# Mutational analysis of a minibinder against a molybdopterin synthase sulfur carrier subunit

The target was the molybdopterin synthase sulfur carrier subunit from Chloroflexota.

Target sequence: MDAQTHTLTIRLFANLKEKAGTDCLTLEVPLTCTVNGLRTRLKHDYPAIAFQLNKVLYTVNGGQVFISDEVLPLNSEVSILPPFGGG

Starting minibinder: SAAARAAERREQLRNLRQTARELLEMARRPRGREQAARILVNLLLGAEGSPEARRILERLEDRMIREAGVPRAFFDRLMREERARYDRYRAQ

The predicted pose of the binder on its target:
Amino acid sequence: MDAQTHTLTIRLFANLKEKAGTDCLTLEVPLTCTVNGLRTRLKHDYPAIAFQLNKVLYTVNGGQVFISDEVLPLNSEVSILPPFGGG
Amino acid sequence: SAAARAAERREQLRNLRQTARELLEMARRPRGREQAARILVNLLLGAEGSPEARRILERLEDRMIREAGVPRAFFDRLMREERARYDRYRAQ
């Protein structure tokens, strides 16, 4: 009974926005949610972009994500952008 | 194949141009300015080895300054902050 949540705002750009049909999502996630956990949740909730989510850039409150297992800050805004370079 | 890689690069640049337009829209909002600028700075840090991507992002920076009123010094500060975050990560 100790499952507390917080609300993420997810912004989708370019072809991700097109395929998902929206540029903004709000999701309630566990307080322990990480970028990896968010990716898994989005693949489940939005199968139309699941393939693209394997190769995207995540920013959290504008900052680059270096560690995908780091817990997301409270009520953060996550922007998800398609890749633009090789590698 | 070389043709497949070229096609992928063109698609990626098309997506980047669209992303740039969407970031400019974000920067025009009162609460979107700092986030849009910080995202741009991180995209610039990741654009090494892609002159075309860098040009797109540098044009976006100019537009944020001229059209969204973001001061140049704001970008300079954000670049220092994000570079410092990157350096700390690399030192671990």

All structures and binding outcomes described here came from computational prediction, and none was measured experimentally.

## 1. S50->Q

S50->Q was predicted to be beneficial. In a loop of the binder, serine had made no lasting contact with the target, whereas glutamine lightly brushed target F84 and G85. The longer side chain may have helped enclose the target's C-terminal tail, although the contact was faint and binder Q12 lost touch with target P83. This variant became the current lead.

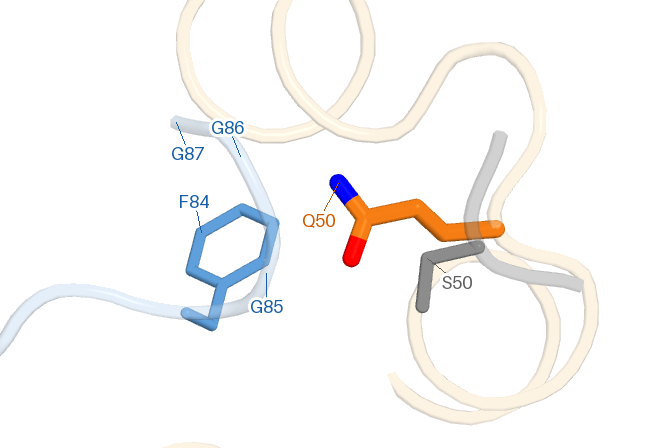
S50->Q beside target F84 to G87, with the old side chain in gray, the new one in orange and target residues in blue. Here and below, any dashes link polar atoms that lie close in one sampled model; the discussion ignores those that don't recur across predictions.

## 2. I39->M

With I39->M, the modelled interaction became weaker. Isoleucine in binder helix 2 lay against target T59 and G62; methionine kept both and also reached F13, S79 and L81. The wider reach did not help, perhaps because a rigid, branched side chain suits this surface better than a flexible one. I39 was retained.

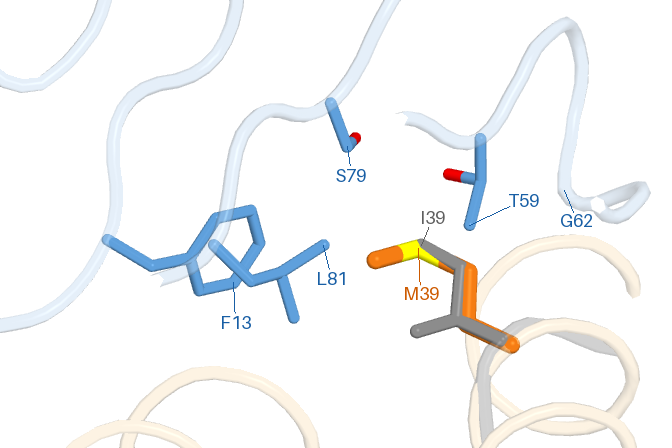
I39->M with target F13, T59, G62, S79 and L81.

## 3. Q12->E

Q12->E was predicted to be neutral. Glutamine in binder helix 1 rested on target F84 and hydrogen-bonded to the backbone of G85. Glutamate, which lacks the amide donor, kept only the F84 contact. The hydrogen bond therefore appeared dispensable, and the current lead was unchanged.

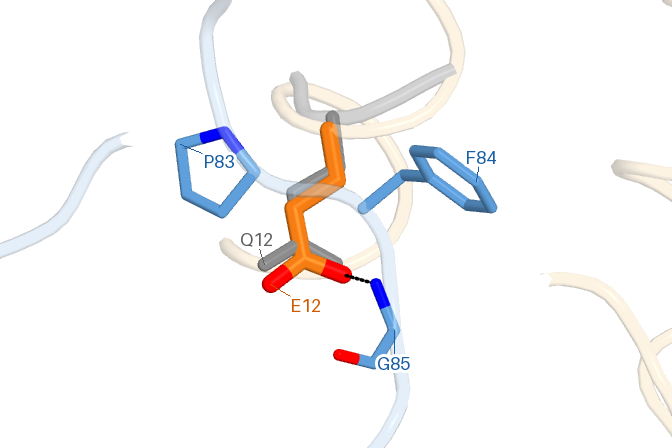
Q12->E near target P83, F84 and G85.

## 4. G46->N + L57->A + Y89->A

The combination G46->N + L57->A + Y89->A left predicted binding about the same. In binder helix 2, N46 sat against target F84, which glycine had only grazed, and hydrogen-bonded to target Q64. In helix 3, A57 gave up leucine's faint F84 contact, while in helix 4, A89 still touched target F66.

Elsewhere, binder T19 and I39 gained target L81, binder R38 gained target G63, and binder R85 lost target F66. Gains and losses may have cancelled, and none of the mutations was kept.

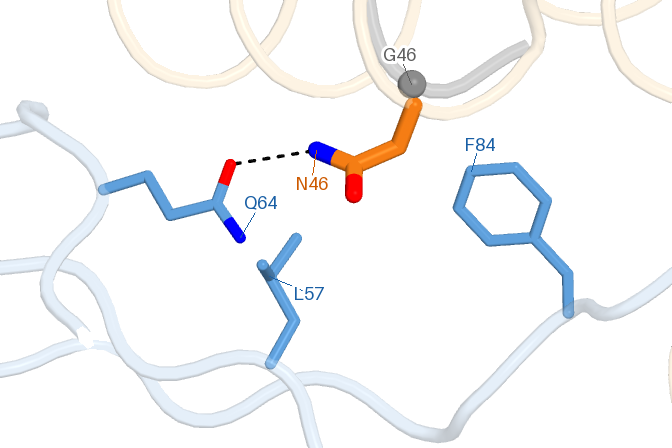
G46->N with target L57, Q64 and F84.

## 5. E22->D

E22->D was predicted to be harmless. Like glutamate, aspartate in binder helix 1 touched target F13, hydrogen-bonded to the A14 backbone and formed a salt bridge with K17. Nearby, binder M26 gained target R11 and binder T19 lost target F13. A carboxylate on either length of side chain seemed adequate, and E22 stayed.

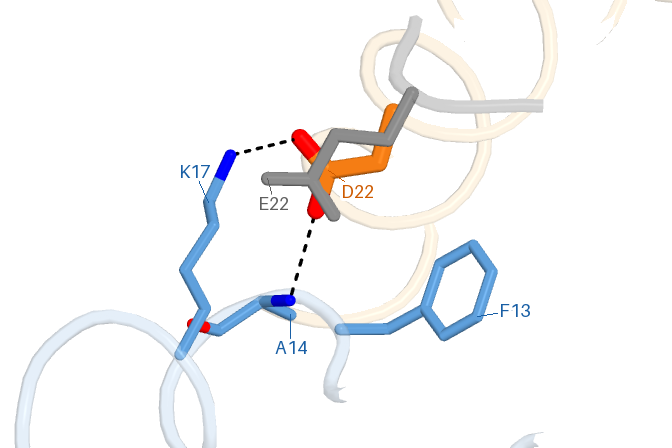
E22->D facing target F13, A14 and K17.

## 6. R85->L

The modelled interaction was essentially unchanged by R85->L. Arginine in binder helix 4 hydrogen-bonded to the backbone of target Q64 and lay along F66. Leucine could not form that bond and only skimmed F66, suggesting that neither arginine contact was essential. The mutation was not adopted.

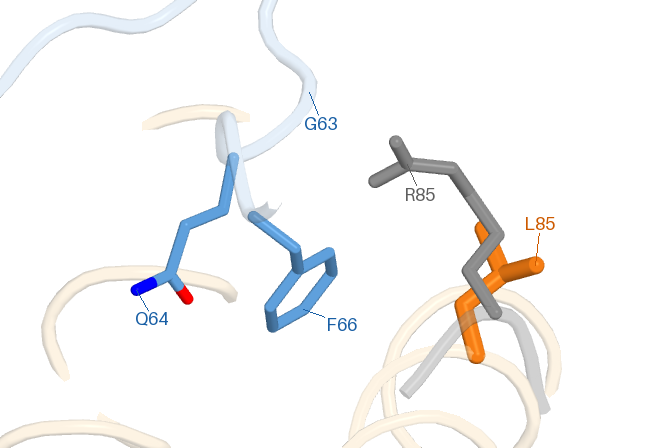
R85->L beside target G63, Q64 and F66.

## 7. R38->K + N42->D + E82->Y

Together, R38->K + N42->D + E82->Y were predicted to be deleterious. In binder helix 2, K38 preserved arginine's contact with target G62. N42 had hydrogen-bonded to the G62 backbone and touched Q64, whereas D42 bonded to the Q64 backbone and lay against G63 and Q64. In helix 4, Y82 brushed target G62 instead of G63 and Q64.

Binder Q35, I39 and R85 also lost their respective links to target N61, G62 and Q64, although binder Q12 regained target P83. The fit around the target's glycine-rich loop had probably been disturbed, but no single mutation could be blamed. The set was discarded.

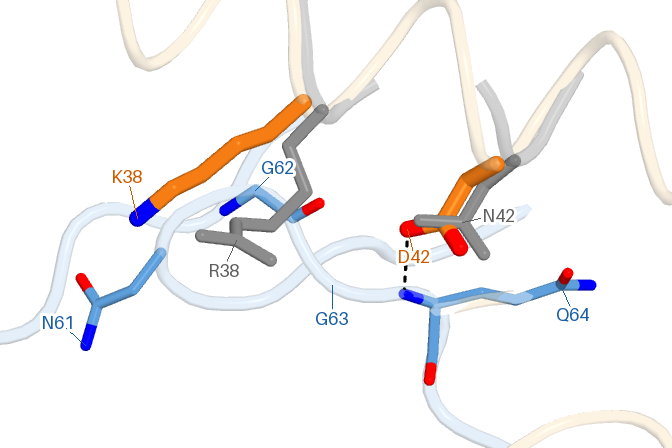
N42->D and R38->K along target N61 to Q64.

## 8. E82->D

E82->D weakened the modelled interaction. Glutamate made only glancing contact with target G63 and Q64, and the shorter aspartate made none that persisted. Binder Q35 lost target N61 but gained a hydrogen bond to S79, binder I39 lost target T59, and binder Q12 regained target P83. These shifts suggested that E82 helped position helix 2 indirectly, and it was retained.

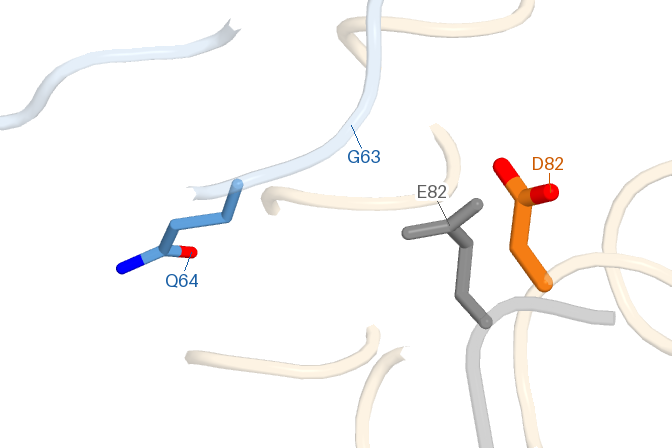
E82->D near target G63 and Q64.

## 9. Y89->W

Y89->W was predicted to be neutral. Both aromatic side chains rested on target F66, and binder M26 picked up a distant contact with target F13. Since alanine had also been tolerated here as part of step 4, ring size seemed to matter little. The current lead kept Y89.

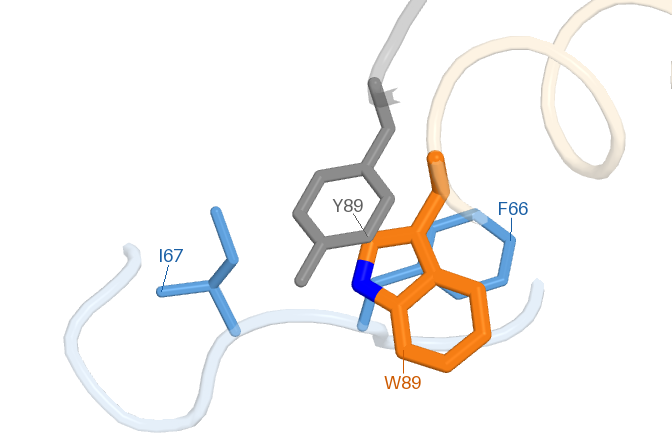
Y89->W with target F66 and I67.

## 10. E22->W + L23->F + E82->N

E22->W + L23->F + E82->N was predicted to be severely harmful. The variant could not be placed reliably on the target, so its contacts were unknown. In the current lead, binder E22 and L23 both met target F13, E22 also engaged A14 and K17, and E82 skimmed G63 and Q64. Tryptophan removed the charge needed for the K17 salt bridge, and two new rings may have crowded F13. The individual effects could not be separated, and the variant was rejected.

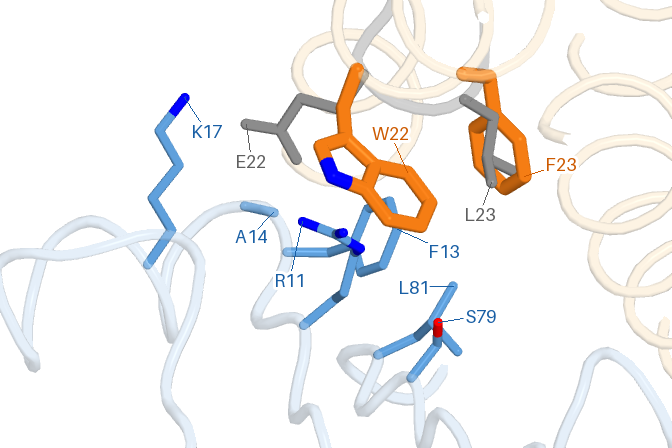
E22->W and L23->F, laid onto the earlier design's pose, with target R11, F13, A14, K17, S79 and L81.

## 11. Q12->R + L23->Y + Q35->H

The modelled interaction became much weaker with Q12->R + L23->Y + Q35->H. No trustworthy binding arrangement emerged. Previously, binder Q12 had met target F84 and G85, L23 had met target F13, and Q35 in helix 2 had touched target N61 and hydrogen-bonded to E77. As in step 10, an aromatic residue replaced L23, which hinted at limited room beside F13, although neither step isolated that change. These mutations were also dropped.

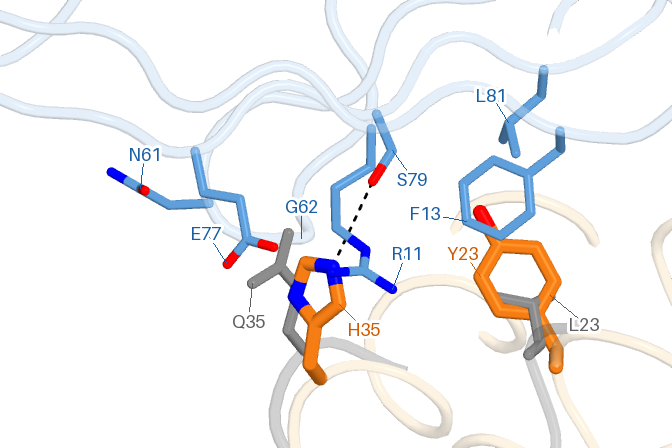
Q35->H and L23->Y with target R11, F13, N61, G62, E77, S79 and L81.

## 12. Y86->V

Y86->V was predicted to be harmless. Valine in binder helix 4 maintained tyrosine's contact with target F66, so a small nonpolar group apparently sufficed. With no advantage predicted, the current lead stood.

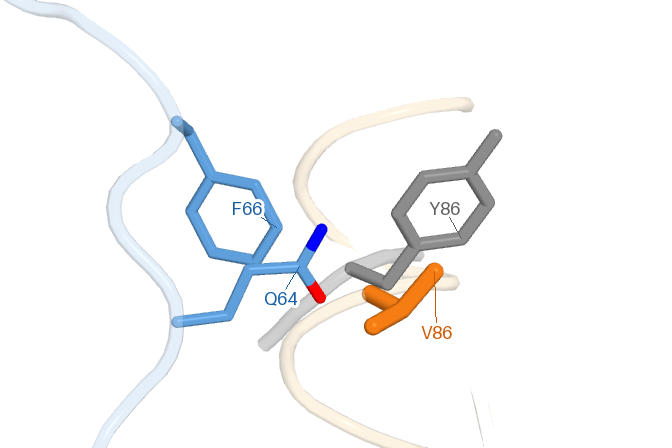
Y86->V beside target Q64 and F66.

## 13. Y86->F

For Y86->F, the predicted effect was neutral. Phenylalanine lay against target F66 as tyrosine had, and binder M26 gained target F13. Taken with the valine result, this implied that neither the hydroxyl nor the ring was required. Y86 remained.

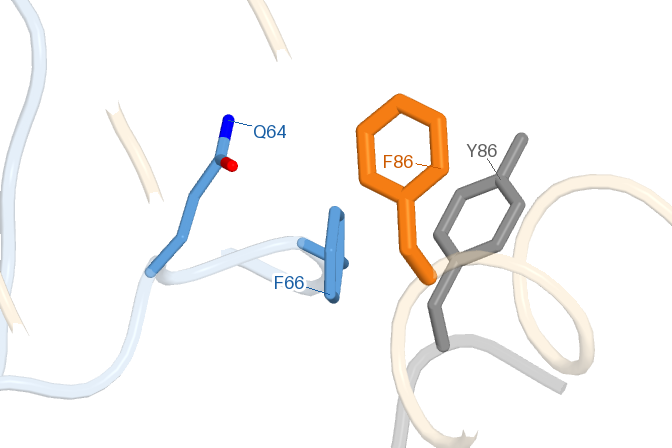
Y86->F with target Q64 and F66.

## 14. R85->F

R85->F was predicted to be strongly deleterious. Phenylalanine lost arginine's hydrogen bond to target Q64 and its contact with F66, leaving only a faint touch on Q64. New contacts from binder M26 to target F13 and binder I39 to target L81 did not compensate. Leucine had lost the same bond without penalty, so the rigid ring itself was the likelier problem, although the contacts did not explain the size of the effect. R85 was kept.

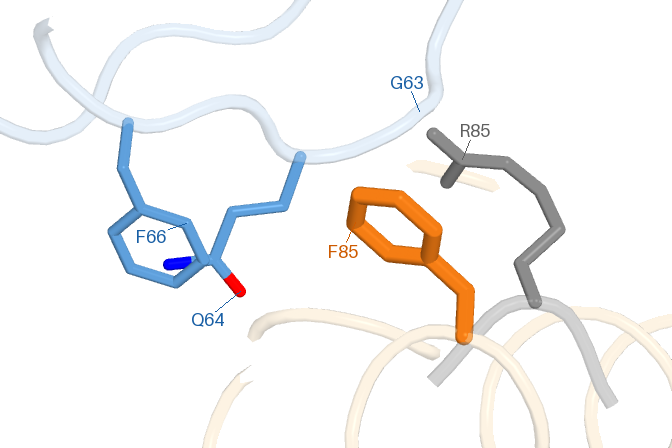
R85->F near target G63, Q64 and F66.

## 15. E82->N

On its own, E82->N made the modelled interaction weaker. Asparagine lost glutamate's light contact with target G63 and Q64. Binder Q35 lost target N61 and its hydrogen bond to E77, and binder R85 lost target F66, while binder M26 gained target F13. Because aspartate had also been unfavorable despite keeping the charge, glutamate's length probably mattered. The current lead was unchanged.

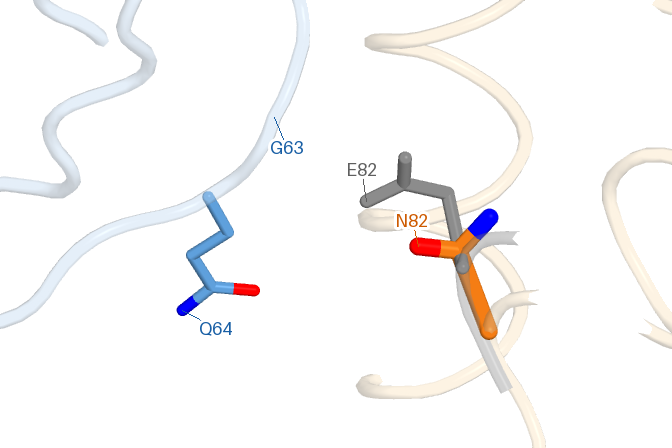
E82->N beside target G63 and Q64.

## 16. G32->S + Q35->I + E52->D

G32->S + Q35->I + E52->D was predicted to be helpful. Binder I35 kept glutamine's contacts with target N61 and E77, though not the hydrogen bond to E77. Binder positions 32 in helix 2 and 52 in helix 3 had no lasting target contact before or after, while binder M26 gained target R11 and F13. Nonpolar packing at position 35 may have outweighed the lost bond, but no mutation was tested alone. All three were carried into the current lead.

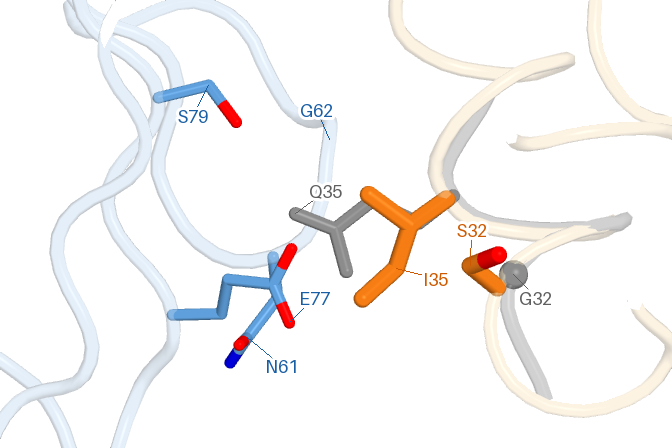
Q35->I and G32->S with target N61, G62, E77 and S79.

## The best design and the target's preferences

The best design overall came from step 16 and carried G32->S + Q35->I + S50->Q + E52->D. Its interface was modelled with confidence, and it was predicted to bind better than the starting design.

Final sequence: SAAARAAERREQLRNLRQTARELLEMARRPRSREIAARILVNLLLGAEGQPDARRILERLEDRMIREAGVPRAFFDRLMREERARYDRYRAQ

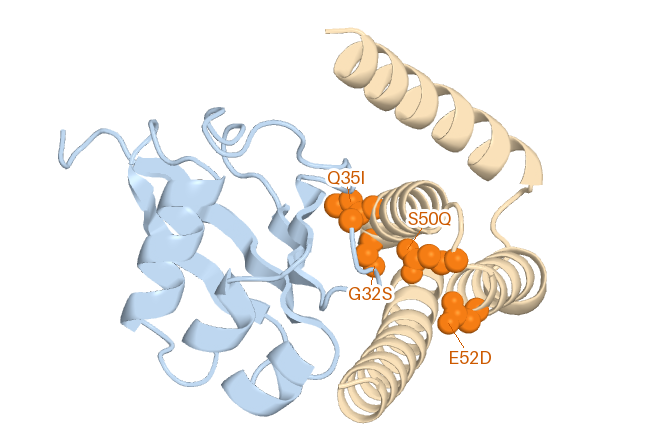
The final complex, with the target in pale blue, the binder in pale orange and side chains that differ from the start as orange spheres.

The predictions favored a binder that covered two target phenylalanines with largely nonaromatic side chains. Target F84 was surrounded by binder Q12, L16, L43, A47, Q50 and A53, with R9 hydrogen-bonding to its backbone; glutamine was preferred to serine at position 50. Target F13 was covered by binder T19, L23 and M26, alongside an acidic residue at position 22, either glutamate or aspartate, that paired with target K17.

Along target T59 to Q64, the favored arrangement had branched, nonpolar I39, a backbone hydrogen bond from binder N42, and full-length glutamate at binder position 82. Isoleucine at binder position 35 belonged to the best combination. Around target F66, binder positions 86 and 89 tolerated varied nonpolar side chains, and position 85 accepted arginine or leucine.

The predictions argued against methionine at binder position 39, shorter side chains at 82, phenylalanine at 85 and, less certainly, aromatic rings at 22 and 23. Additional contacts alone did not ensure stronger predicted binding.